Target, a putative tRNA (cytidine(34)-2'-O)-methyltransferase: MTSEPILNIVLYQPEIPQNTGNIGRTCTALNAKLWIVRPTGFRMDEKQLQRAGLDYWQHLQWEAADSWDHLLPRIPSDRLWIFTKFASQAYTAPHYQPGDWLLFGSESSGLPASLREKFASQCVSVSMPGPVRSLNLSVTVGIAAYEAYRQFSLA

Starting design, a 91-residue minibinder: SKAEKEYEKNKKIVKRNLELLKETAEKLKELKKNAGDDKELKKAIEKYEKLTKELQKQLKEMKKGKKYDEKEVDEIEELAFGLYMFATVNQ

The site combined a helical stretch of the target around Pro17, Gln18, Thr20 and Gly21 with loop residues including Phe42, Arg43, Met44, Leu54, Tyr56 and Trp57. The binder met it mostly through its third helix, with further contacts from the first and second. All substitutions were made in the binder. Every structure and every change in binding described here came from computation, not experiment.

## Round 1

Alanine in place of Phe81, with arginine in place of Tyr84, was computed to be highly unfavorable. Phe81 had rested against target Pro17, Thr20, Phe42 and Met44, and Tyr84 against target Gln18 and Gly21. The variant could not be placed reliably, perhaps because both rings were removed with nothing to fill the largely nonpolar space.

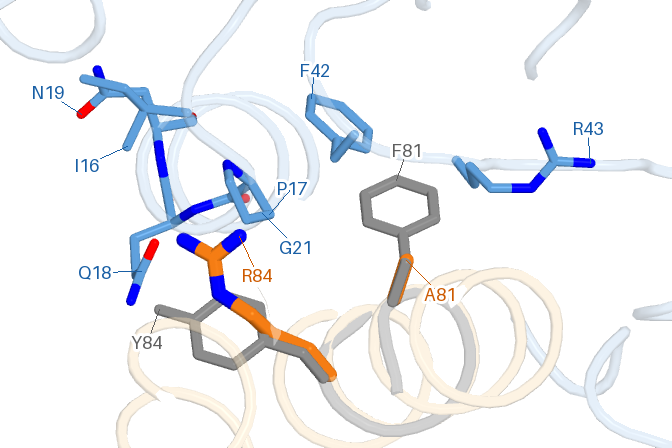
Ala81 and Arg84 overlaid on the earlier pose near target Pro17, Gln18, Gly21 and Phe42, with old side chains gray, new ones orange and target residues blue. In every panel, a dashed line is a polar contact in that particular model; the text goes by what most predictions agree on, which may be fewer bonds.

## Round 2

With tyrosine in place of Arg16 and phenylalanine in place of Lys47, computed binding went down sharply. Arg16 had hydrogen-bonded to the backbone of target Glu15 and Gly41, while Lys47 only grazed target Ala52 and Gly53. No dependable complex emerged. Tyrosine may have been unable to reproduce arginine's flexible reach and several donor groups.

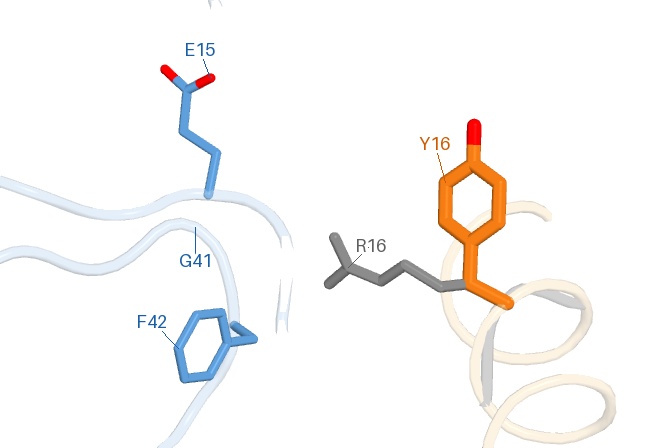
Tyr16 overlaid on the earlier pose beside target Glu15, Gly41 and Phe42.

## Round 3

Glutamine in place of Arg16, tryptophan in place of Phe81 and proline in place of Thr88 together sent computed binding far down. The binding geometry became uncertain. Glutamine shortened the reach toward the target backbone, tryptophan added bulk near target Phe42 and Met44, and proline could have disrupted the third helix where it met target Gly21.

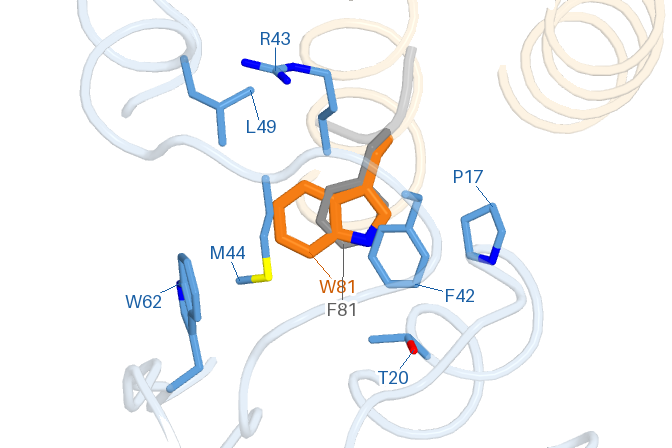
Trp81 among target Pro17, Thr20, Phe42 and Met44.

## Round 4

Isoleucine in place of Lys47 and glutamate in place of Gly82 were computed to be unfavorable as a pair. Both positions had made only glancing contact. Ile47 now packed against target Leu54, and Glu82 against target Asp45, Glu46 and Leu49. However, binder Tyr48 lost its hydrogen bond to target Gly53, and binder Leu83 came away from Leu54. Glu82 may have crowded the interface, besides bringing negative charge to an acidic spot.

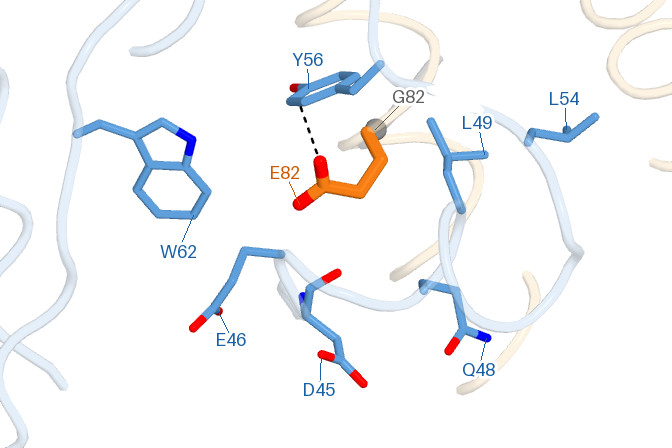
Glu82 near target Asp45, Glu46 and Leu49.

## Round 5

Computed binding went down steeply with glutamate in place of Leu79, tyrosine in place of Phe81 and valine in place of Gly82. Leu79 and Gly82 had both brushed target Leu54. The new arrangement was unresolved, but a charge and a hydroxyl in nonpolar surroundings were plausible costs, as was added bulk at position 82.

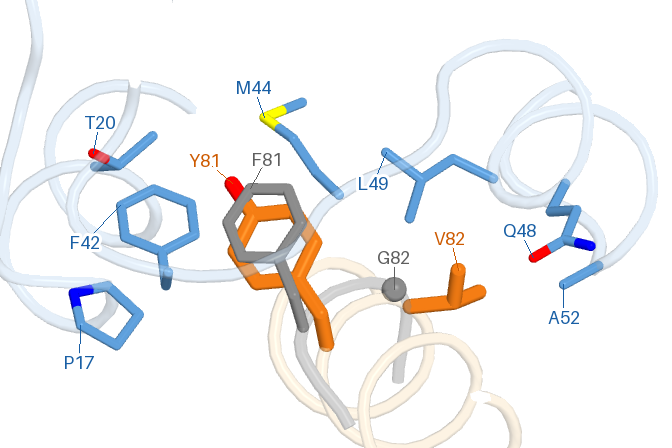
Tyr81 and Val82 with target Pro17, Phe42, Met44 and Leu49.

## Round 6

Leucine in place of Arg16, glutamate in place of Tyr48 and methionine in place of Leu83 were together computed to be very unfavorable. Binder Tyr48 and Leu83 had both covered target Leu54, which a carboxylate would suit poorly, and Leu16 could not supply arginine's hydrogen bonds. Without a trustworthy model of the complex, these explanations remained tentative.

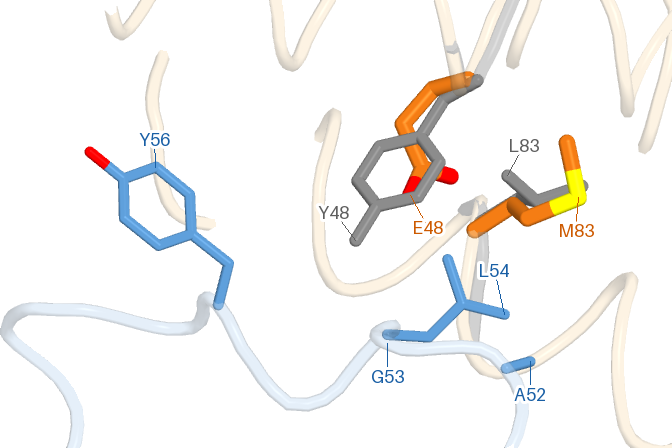
Glu48 and Met83 overlaid on the earlier pose by target Gly53, Leu54 and Tyr56.

## Round 7

With valine in place of Asp74, tyrosine in place of Glu78 and serine in place of Met85, computed binding went up, and all three were carried forward. Both acids had formed salt bridges with target Arg43, but Glu78 also lay near the like-charged target Asp45. Val74 still packed against Arg43, while Tyr78 hydrogen-bonded to it and lay along target Met44, Asp45 and Gln48. Binder Glu77 took up a salt bridge with Arg43.

Ser85 touched target Tyr56, giving up methionine's contacts with target Thr20, Gly21 and Trp57. Relief of the repulsion near Asp45 may have helped, though no substitution was tested alone.

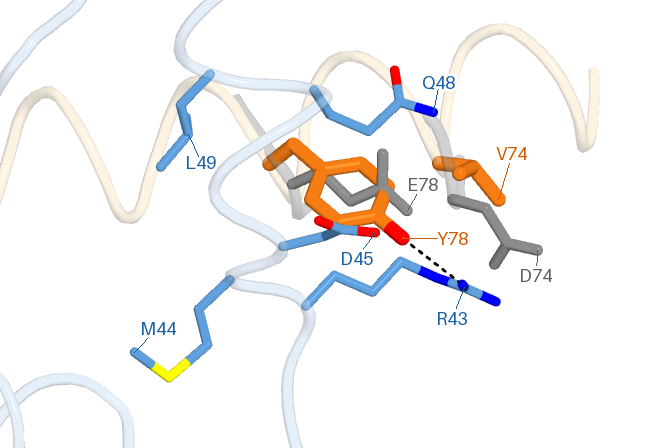
Tyr78 and Val74 beside target Arg43, Met44, Asp45 and Gln48.

## Round 8

Threonine in place of Glu75, tyrosine in place of Glu77 and asparagine in place of Val89 took computed binding far below the running best. Glu75 had lacked a stable contact, Glu77 had paired with target Arg43, and Val89 had packed against target Arg25 and bonded to it through the backbone. The variant's position was unclear. Losing the remaining acidic partner of Arg43 was one possible cause.

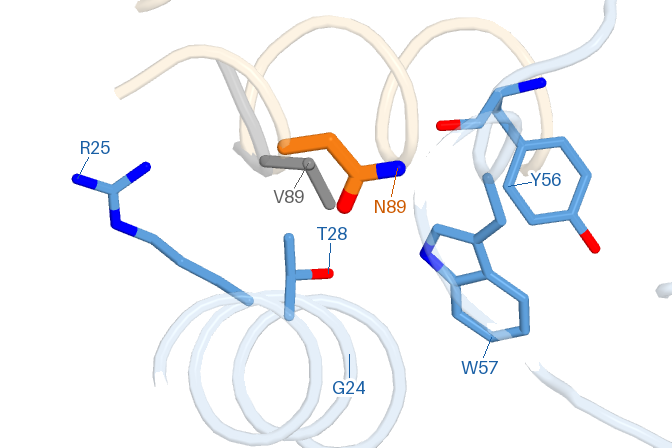
Asn89 overlaid on the earlier pose near target Gly24, Arg25 and Thr28.

## Round 9

The combination of leucine in place of Tyr78, tyrosine in place of Phe81 and glutamine in place of Leu83 was computed to be strongly unfavorable. It yielded no reliable binding mode. Leu78 had no hydroxyl to offer the polar patch around target Arg43, while Tyr81 and Gln83 brought polar groups toward nonpolar target Phe42 and Leu54. Any of these could have contributed.

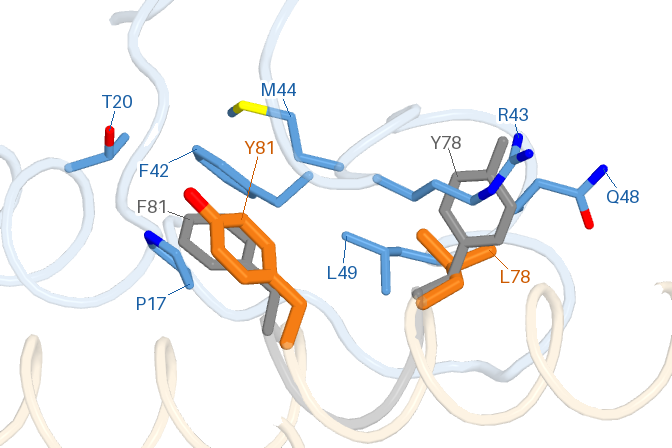
Tyr81 and Leu78 overlaid on the earlier pose with target Phe42, Arg43, Met44 and Gln48.

## Round 10

Computed binding went down heavily with aspartate in place of Val74, leucine in place of Phe81 and leucine in place of Thr88. Phe81 had by now extended its contacts to target Tyr56 and Trp57, and Thr88 had sat against target Asn22 and Arg25. The variant could not be located with confidence. Since the starting design had accommodated Asp74, a poor fit of one or both leucines seemed the likelier cause.

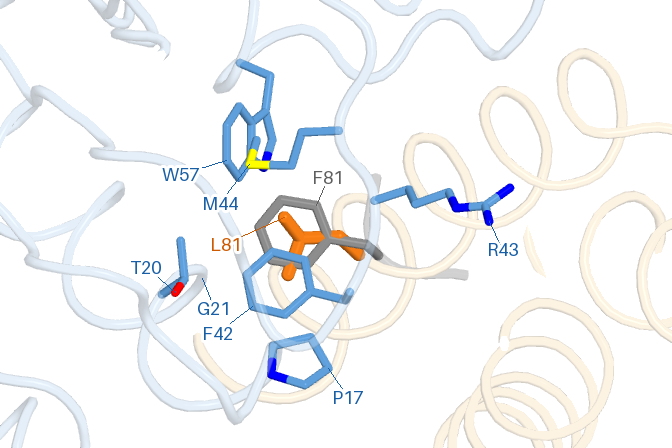
Leu81 among target Pro17, Thr20, Phe42, Met44 and Trp57.

## Round 11

Aspartate in place of Glu77, with isoleucine in place of Leu83, was computed to be unfavorable. The shorter Asp77 hydrogen-bonded to the backbone of target Arg43 but no longer formed the salt bridge. Ile83 only skimmed target Leu54, and binder Val89 lost its packing against target Arg25. Even these conservative substitutions apparently altered reach and shape enough to loosen the fit.

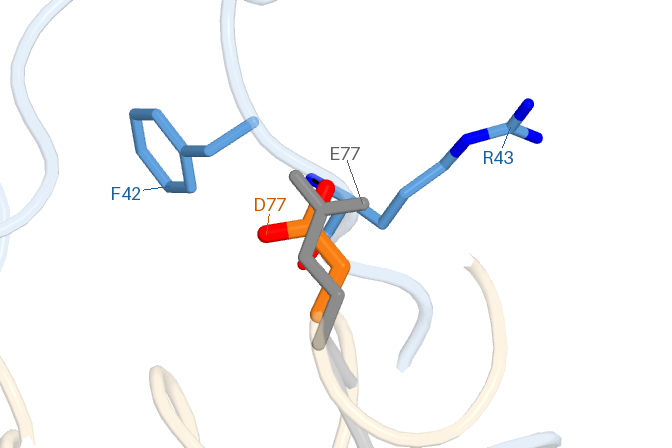
Asp77 next to target Phe42 and Arg43.

## Round 12

Serine in place of Tyr78 and methionine in place of Ser85 were computed to be favorable, and this variant became the running best. Ser78 gave up tyrosine's hydrogen bond to target Arg43 for one to the backbone of target Asp45, still touching target Met44. The restored Met85 again packed against target Thr20, Gly21 and Trp57. Binder Glu77 lost its salt bridge but regained target Phe42, and binder Glu75 reached target Gln48. A small neutral donor at 78 and nonpolar filling at 85 may both have helped.

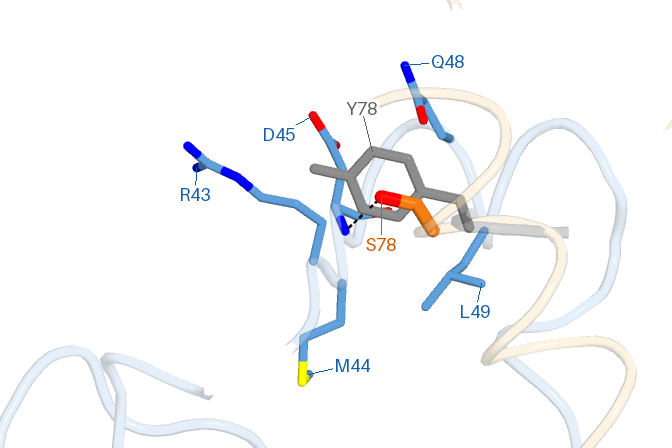
Ser78 beside target Arg43, Met44 and Asp45.

## Round 13

Computed binding went up with alanine in place of Leu31, phenylalanine in place of Tyr48 and glutamine in place of Val74, and all were kept. Position 31 had no lasting target contact before or after. Phe48 stayed against target Leu54 without tyrosine's hydrogen bonds to the backbone of target Ala52 and Gly53. Gln74 packed against target Arg43 as valine had. Binder Ser78 traded packing on target Met44 and Asp45 for Arg43, and binder Thr88 gained a backbone hydrogen bond to target Arg25. These shifts did not clearly explain the gain.

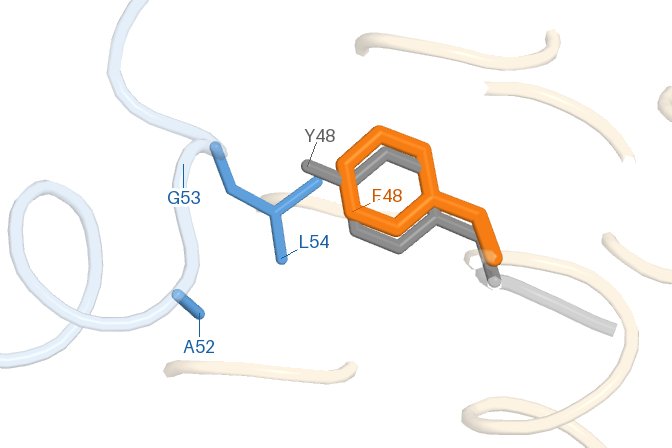
Phe48 with target Ala52, Gly53 and Leu54.

## Round 14

Tyrosine in place of Leu20, glutamine in place of Leu41 and arginine in place of Lys47 were computed to be very unfavorable together. Tyr20 kept leucine's contacts with target Pro17 and Gln18, Gln41 remained marginal near target Gln58, and Arg47 gained a hydrogen bond to the backbone of target Ala52. Elsewhere, binder Arg16 lost its bond to target Gly41, binder Glu77 left target Phe42, and binder Tyr84 left target Gly21. The larger ring at position 20 may have displaced neighboring parts of the interface.

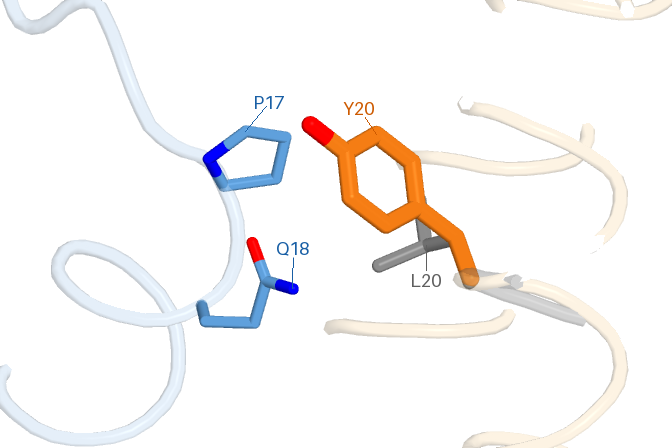
Tyr20 against target Pro17 and Gln18.

## Round 15

Isoleucine in place of Leu79, serine in place of Phe81 and leucine in place of Met85 left computed binding essentially unchanged, so the running best stood. Ile79 made firmer contact with target Ala52. Ser81 lost the ring's contacts with target Pro17, Thr20 and Trp57, but kept Phe42 and Met44 and hydrogen-bonded to the backbone of Arg43. Leu85 left target Thr20, retained Gly21 and Trp57, and reached Met44, Leu60 and Trp62. The new bond and packing may have compensated for the missing ring.

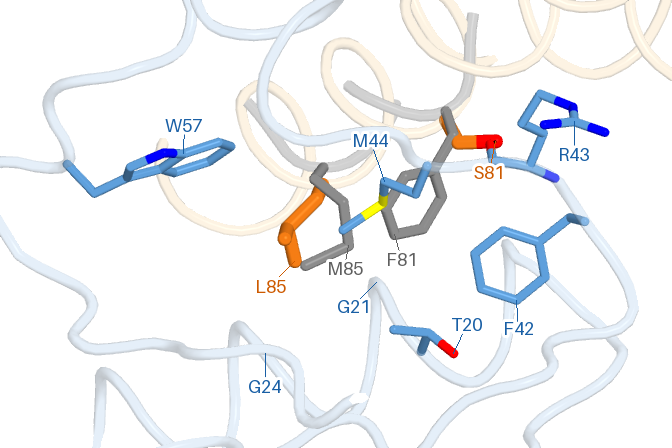
Leu85 and Ser81 with target Gly21, Phe42, Arg43, Met44 and Trp57.

## The final design

The best design overall came from round 13: SKAEKEYEKNKKIVKRNLELLKETAEKLKEAKKNAGDDKELKKAIEKFEKLTKELQKQLKEMKKGKKYDEKEVQEIESLAFGLYMFATVNQ

It differed from the start by Ala31, Phe48, Gln74 and Ser78. Its computed binding was far higher, and its interface was predicted with confidence.

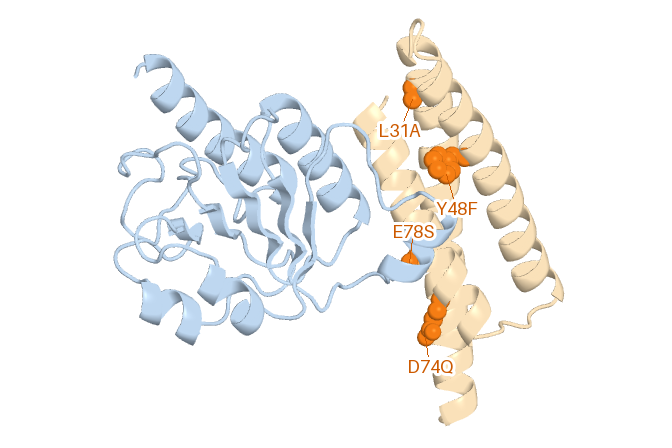
The whole final complex, with the target pale blue, the binder pale orange and side chains that differ from the start as orange spheres.

## What the predictions favored

The predictions favored a nonpolar center on the binder's third helix, with Phe81 and Met85 covering target Pro17, Thr20, Gly21, Phe42, Met44 and Trp57, and Tyr84 alongside. Serine at 81 was tolerated in the company of Ile79 and Leu85. Target Leu54 was best served by binder Leu83 and an aromatic ring at 48, which needed no hydroxyl.

Around target Arg43 and Asp45, the preferred binder had glutamate at 77, a neutral residue at 74 and a small hydrogen-bond donor at 78. At the edges it kept Arg16 for the backbone of target Gly41, Leu20 against target Pro17 and Gln18, Glu23 bonded to Gln18, and Thr88, Val89 and Gln91 making backbone hydrogen bonds to target Arg25.

The predictions argued against acids facing target Asp45, added bulk at binder positions 20 and 82, polar groups against target Leu54, proline in the third helix, and replacing binder Arg16. Because substitutions always came in groups, each of these preferences remained an inference.